Side-chain swaps in an antibody Fv against a lactoylglutathione lyase-like lyase

The starting design is an antibody Fv modelled against a bacterial lactoylglutathione lyase-like lyase, where it lies across a helix and the neighbouring strands and loops. All structures are computed, and each effect on binding reflects a prediction model's assessment of the interface rather than a measurement.

Target sequence: MLDHAILTVSNIEVSVAFYEAALKPLSIKFLAPYKGSDGHPDLWGFGTGKNIFFWLKHGKPHPEAIHLGFVAESNDVVDAFYKASIAAGAKENISPRARIEYYPGYYAADVFDPDGYSFEAVHKN

Starting design: VH: EVQLVQSGAEVKKPGASVKVSCKASGYTLIDNGMHWVRQAPGQGLEWIGGINLERDWIFYRRKFQGRVTMTADTSTSTVYMELSSLRSEDTAVYYCARETDDAFWVLEYWGQGTLVTVSS VL: DVQVTQSPSSLSASVGDRVTITCRSSQSILGIPAFDRLSWYLHKPGKAPQLLIYEASTRASGVPDRFSGSGSGTDFTLTISSLQPEDFATYYCQQIYLDTLTFGQGTKVEIK

Binder residues carry H: or L: for the heavy or light chain, and target residues have no prefix. Numbering is sequential along each chain, not by an antibody scheme.

The heavy chain sets H:Trp57, H:Phe59, H:Phe104 and H:Trp105 against the stretch from Leu31 to Lys35 and nearby Ile52, while H:Glu99 pairs with Lys50. The light chain covers the helix from Glu13 to Lys24, with L:Leu98 reaching Trp44 and L:Glu55 pairing with Lys29. Each variant is made from, and compared with, the best design so far, called the template.

H:W57R + H:F59Y + L:I32V ranks about level with the start, which remains the template. H:Arg57 trades the tryptophan's contacts with Ala32 and Ile52 for hydrogen bonds to Tyr34 and the Lys35 backbone. H:Tyr59 adds backbone hydrogen bonds at Pro33 and Lys35, while L:Val32 loses Ala17. Gains and losses may cancel.

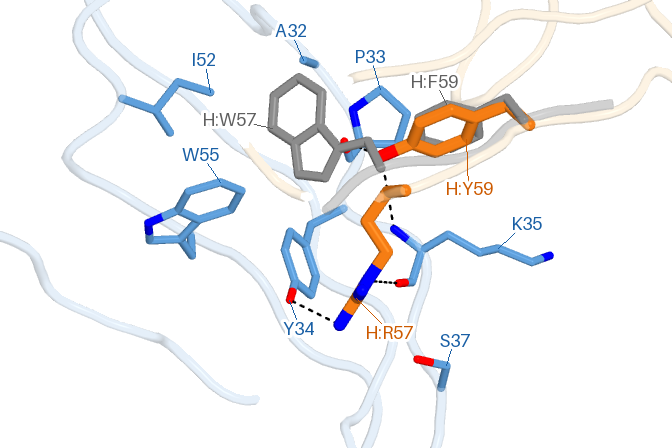
H:W57R and H:F59Y near Ala32 to Lys35 and Ile52, with old side chains gray, new ones orange and target residues blue. Here and below, any dashes link polar atoms that lie close in one sampled model; the description keeps to bonds found in a majority of the models.

H:W57S ranks higher and becomes the template. The indole lay against Ala32, Tyr34 and Ile52; serine instead hydrogen-bonds to the Lys35 backbone, and H:Arg55 settles against Tyr34. A small polar group may suit this spot better than a bulky ring.

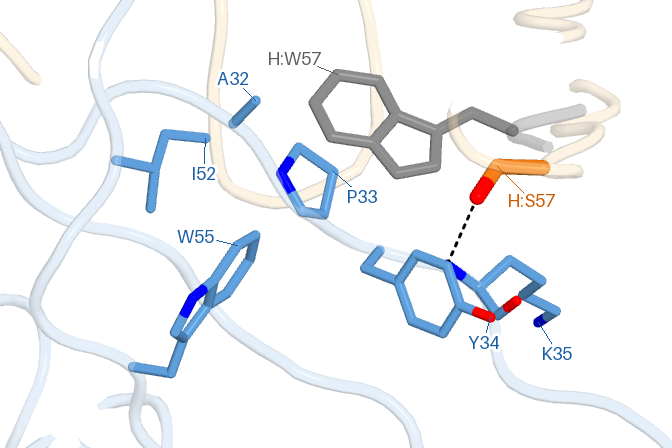
H:W57S near Ala32, Tyr34, Lys35 and Ile52.

L:Y97L is a poorer predicted binder and is dropped. The tyrosine rests on Glu13 and hydrogen-bonds to it, whereas leucine, with neither ring nor hydroxyl, finds no lasting contact.

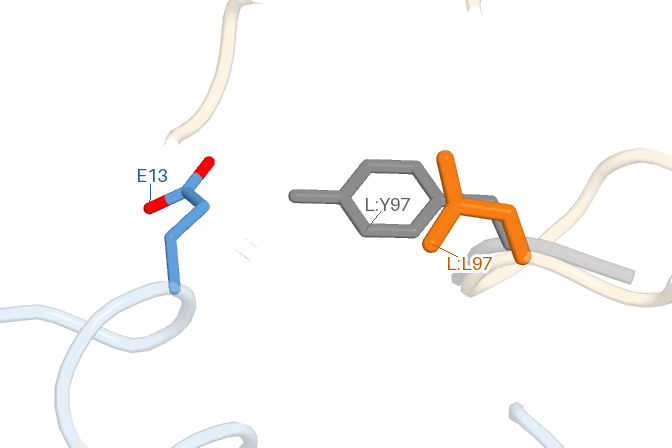
L:Y97L beside Glu13.

H:F104A + L:Y97K ranks far lower, so the template stands. The swaps remove the ring that covers Leu31, Ala32, Lys50 and Ile52 and the tyrosine at Glu13. The variant cannot be placed reliably, and either loss could be responsible.

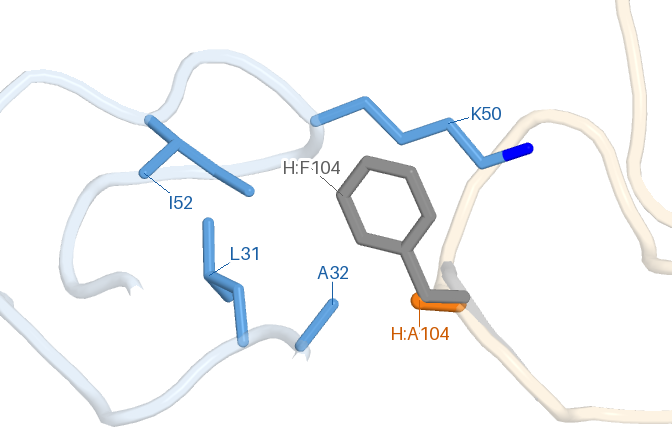
H:F104A, laid onto the earlier design's pose, near Leu31, Ala32, Lys50 and Ile52.

L:D99A is predicted to be tolerated, with no clear gain, and is not adopted. Alanine touches Pro33 and Trp44 as aspartate does, suggesting that the charge matters little in this template.

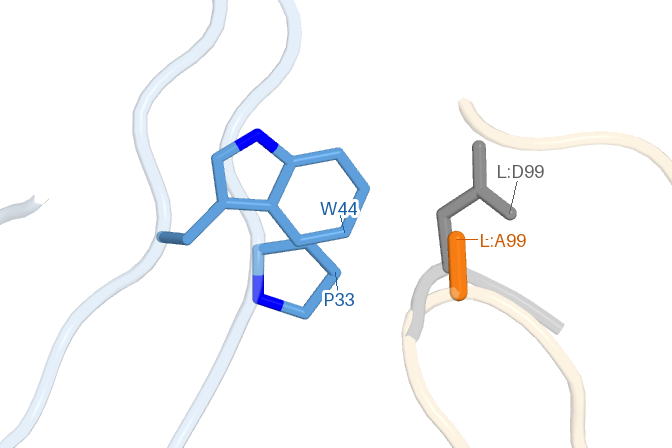
L:D99A beside Pro33 and Trp44.

H:F104Y + L:I96F outperforms the template in silico by a wide margin, and both swaps are kept. H:Tyr104 retains the phenylalanine's contacts and adds a hydrogen bond to the Lys50 backbone. L:Phe96 reaches Phe30 and Pro33, where isoleucine made no consistent contact. Both the polar anchor and the added nonpolar surface plausibly help, but their shares are unknown.

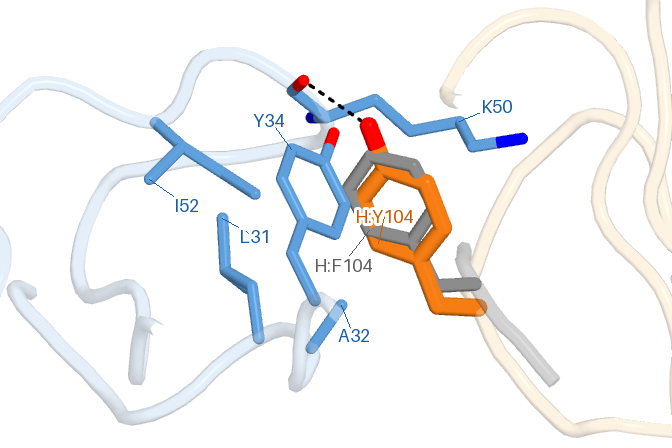
H:F104Y among Leu31, Ala32, Tyr34, Lys50 and Ile52.

H:F59R + L:Y97M is predicted to be severely damaging and is set aside. It removes the ring lying along Pro33, Tyr34 and Lys35, together with the tyrosine bonded to Glu13. Arginine might also be repelled by Lys35, though no dependable pose is available to show this.

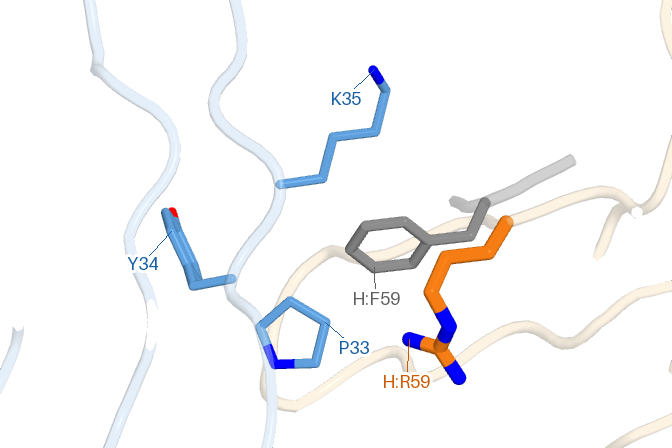
H:F59R beside Pro33, Tyr34 and Lys35.

H:Y104H ranks far worse, and tyrosine stays. Histidine still meets Leu31, Ala32 and Lys50, but loses Ile52 and the backbone hydrogen bond. The smaller, more polar ring apparently cannot span the patch.

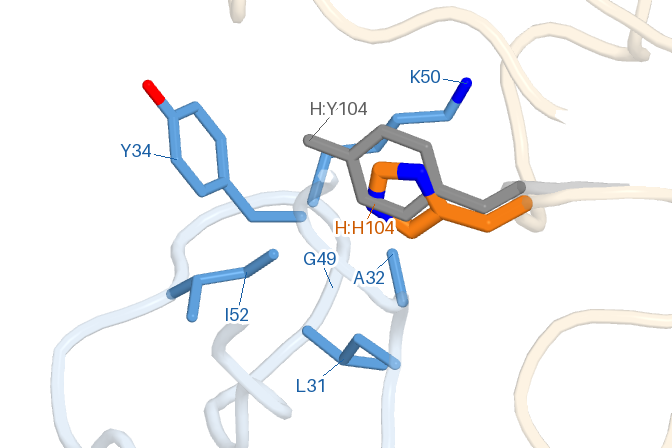
H:Y104H among Leu31, Ala32, Lys50 and Ile52.

H:S57V + H:A103Y underperforms badly in silico and is discarded. Valine lacks the hydroxyl of the serine bonded to the Lys35 backbone, and tyrosine adds bulk where alanine only grazed Lys50. With the binder's placement uncertain, a lost bond and crowding both remain possible causes.

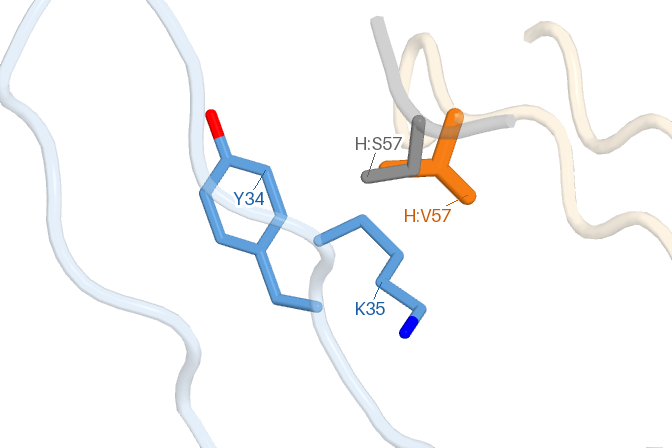
H:S57V beside Tyr34 and Lys35.

H:T100S + H:D101T + L:L98Y ranks lower, leaving the template unchanged. H:Ser100 gains a backbone hydrogen bond with Lys50, which H:Thr101 merely brushes, as the aspartate did. L:Tyr98 keeps Glu13 and Trp44 but exchanges Val16 for Ile12. It may fit the helix less well than leucine, although its effect is not isolated.

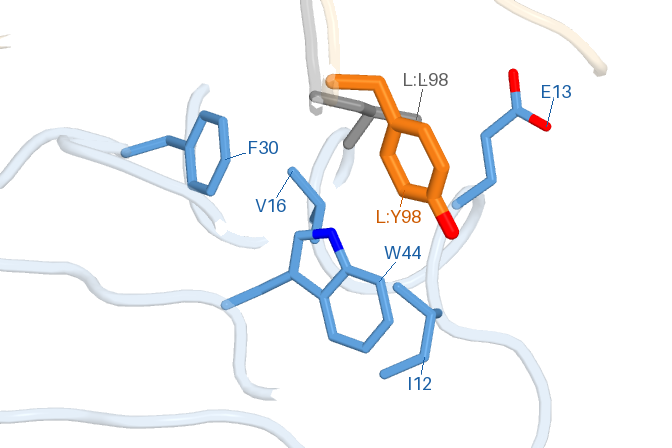
L:L98Y among Ile12, Glu13, Val16, Phe30 and Trp44.

L:L30Y + L:E55R + L:L98V is a much poorer predicted binder and goes no further. L:Leu30 had only a glancing contact with Glu13, but L:Glu55 formed a salt bridge with Lys29 and L:Leu98 nestled against Glu13, Val16 and Trp44. Charge reversal and the shorter valine are reasonable suspects, though the model settles on no trustworthy arrangement.

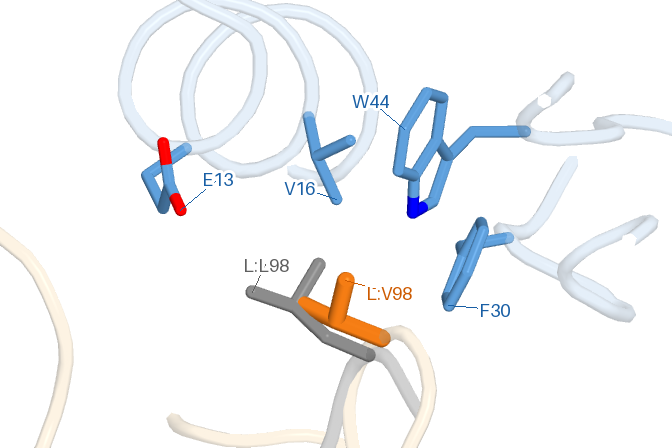
L:L98V near Glu13, Val16, Phe30 and Trp44.

L:Q27K + L:I32S + L:P33T is predicted to be advantageous and becomes the template. L:Lys27 forms a salt bridge with Glu13, where glutamine had no stable partner. L:Ser32 gives up the isoleucine's contact with Glu13, and L:Thr33 skims Lys24 where proline lay on Ala17 and Ala21. L:Ile29 and L:Ala34 take over those alanines, and L:Asp36 pairs with Lys29. The gain may come from the new charge pairs, a resettled loop, or both.

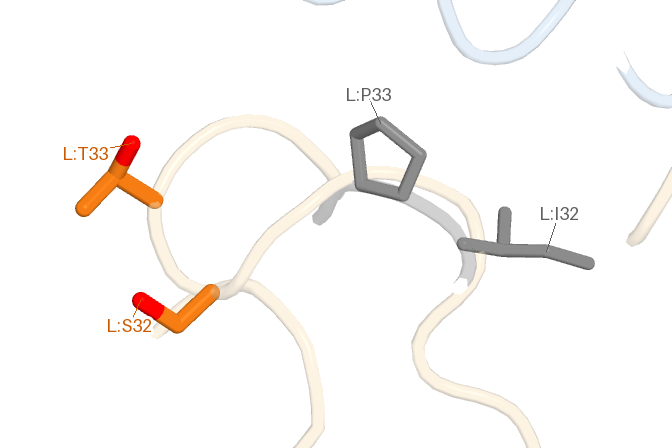
L:P33T and L:I32S, with the old binder laid onto the new pose and no target residue close enough to draw.

H:E99Q + H:D101W + L:Y97R ranks far lower and is not retained. H:Gln99 loses a faint contact with Lys50, H:Trp101 lies on Gly49 and Lys50 where aspartate hardly reached, and L:Arg97 replaces the tyrosine's contacts with a salt bridge to Glu13. Meanwhile H:Tyr104 loses Leu31 and H:Arg55 leaves Tyr34. These mixed changes do not readily explain so large a fall.

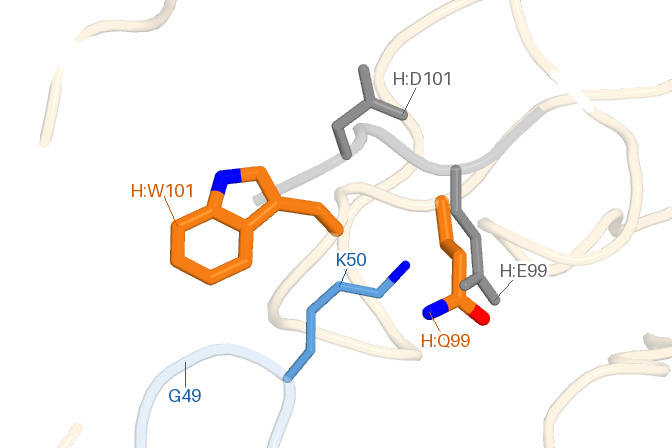
H:D101W and H:E99Q near Gly49 and Lys50.

With H:Y104N the design ranks far worse, and the template holds. Asparagine touches Leu31 and bonds to its backbone, but abandons Ala32, Lys50 and Ile52. A hydrogen bond seems no substitute for the ring's broad coverage.

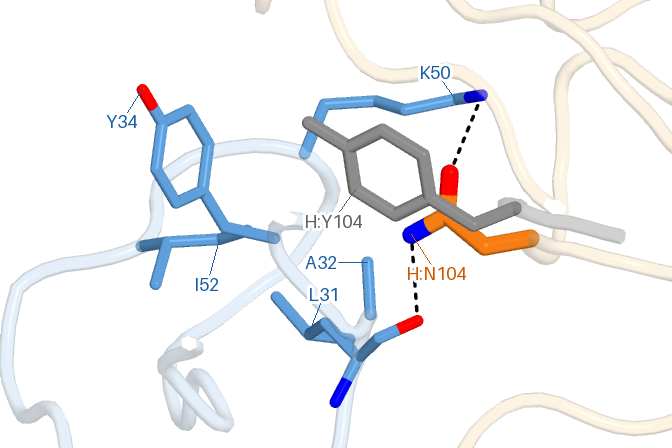
H:Y104N near Leu31, Ala32, Tyr34, Lys50 and Ile52.

L:L98H is predicted to be highly damaging, so leucine remains. No reliable pose emerges to compare with the leucine's seat on Glu13, Val16 and Trp44. A flat, polar imidazole is probably a poor match for this largely nonpolar niche.

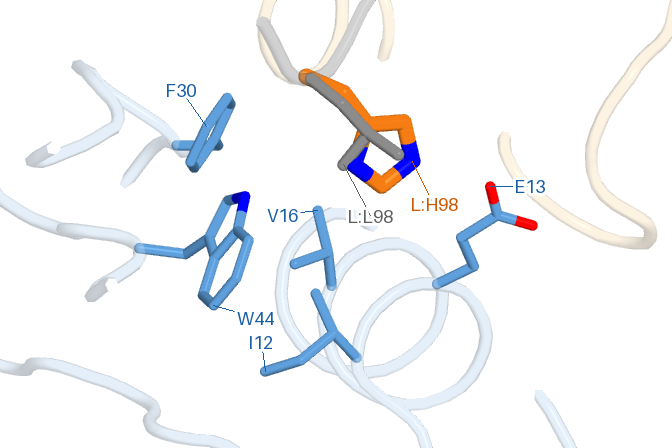
L:L98H near Ile12, Glu13, Val16, Phe30 and Trp44.

L:T33V + L:D99T underperforms in silico and is left behind. L:Val33 exchanges a marginal contact with Lys24 for one with Ala21, which L:Ala34 loses. L:Thr99 keeps Pro33 but loses Trp44. Since alanine kept both and was tolerated, shape is a likelier problem there than charge, but either swap could cause the decline.

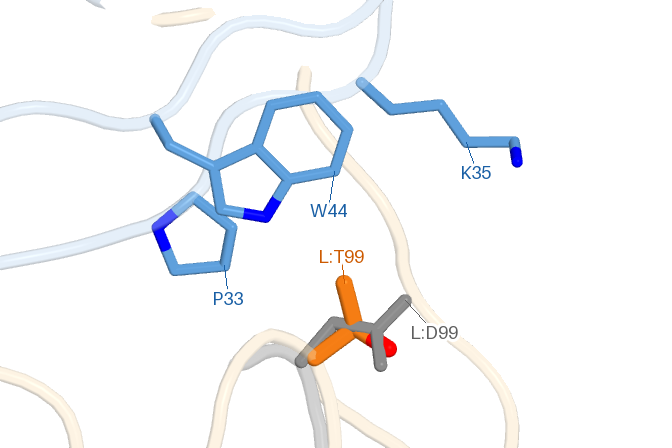
L:D99T beside Pro33, Lys35 and Trp44.

The best design of the series carries H:W57S + H:F104Y + L:Q27K + L:I32S + L:P33T + L:I96F. It ranks far higher than the start, and its interface is predicted with confidence.

Final design: VH: EVQLVQSGAEVKKPGASVKVSCKASGYTLIDNGMHWVRQAPGQGLEWIGGINLERDSIFYRRKFQGRVTMTADTSTSTVYMELSSLRSEDTAVYYCARETDDAYWVLEYWGQGTLVTVSS VL: DVQVTQSPSSLSASVGDRVTITCRSSKSILGSTAFDRLSWYLHKPGKAPQLLIYEASTRASGVPDRFSGSGSGTDFTLTISSLQPEDFATYYCQQFYLDTLTFGQGTKVEIK

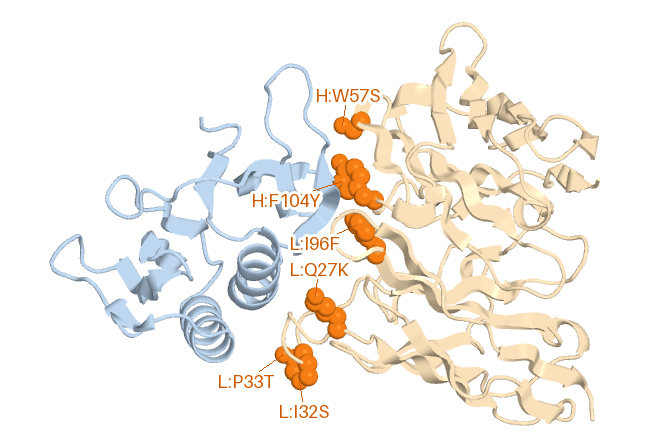
The whole final complex, with the target pale blue, the binder pale orange and side chains that differ from the start as orange spheres.

The predictions favor a binder that covers the target's strands with aromatic rings. H:104 needs a large one spanning Leu31, Ala32, Lys50 and Ile52, and the best designs combine tyrosine there with L:Phe96 on Phe30 and Pro33, alongside H:Phe59 and H:Trp105. At H:57, a small serine bonded to the Lys35 backbone is preferred to tryptophan. On the helix, the predictions favor L:Tyr97 at Glu13 and aliphatic L:Leu98 against Val16 and Trp44. The best design also offers opposite charges to Glu13 and Lys29, whereas L:99 appears not to need its charge.

The clearest things to avoid are smaller polar residues at H:104, histidine at L:98 and loss of the tyrosine at L:97. Arginine near Lys29 or Lys35, at L:55 or H:59 respectively, and extra bulk at H:101 or H:103 are also suspect, though they appear only in combined swaps.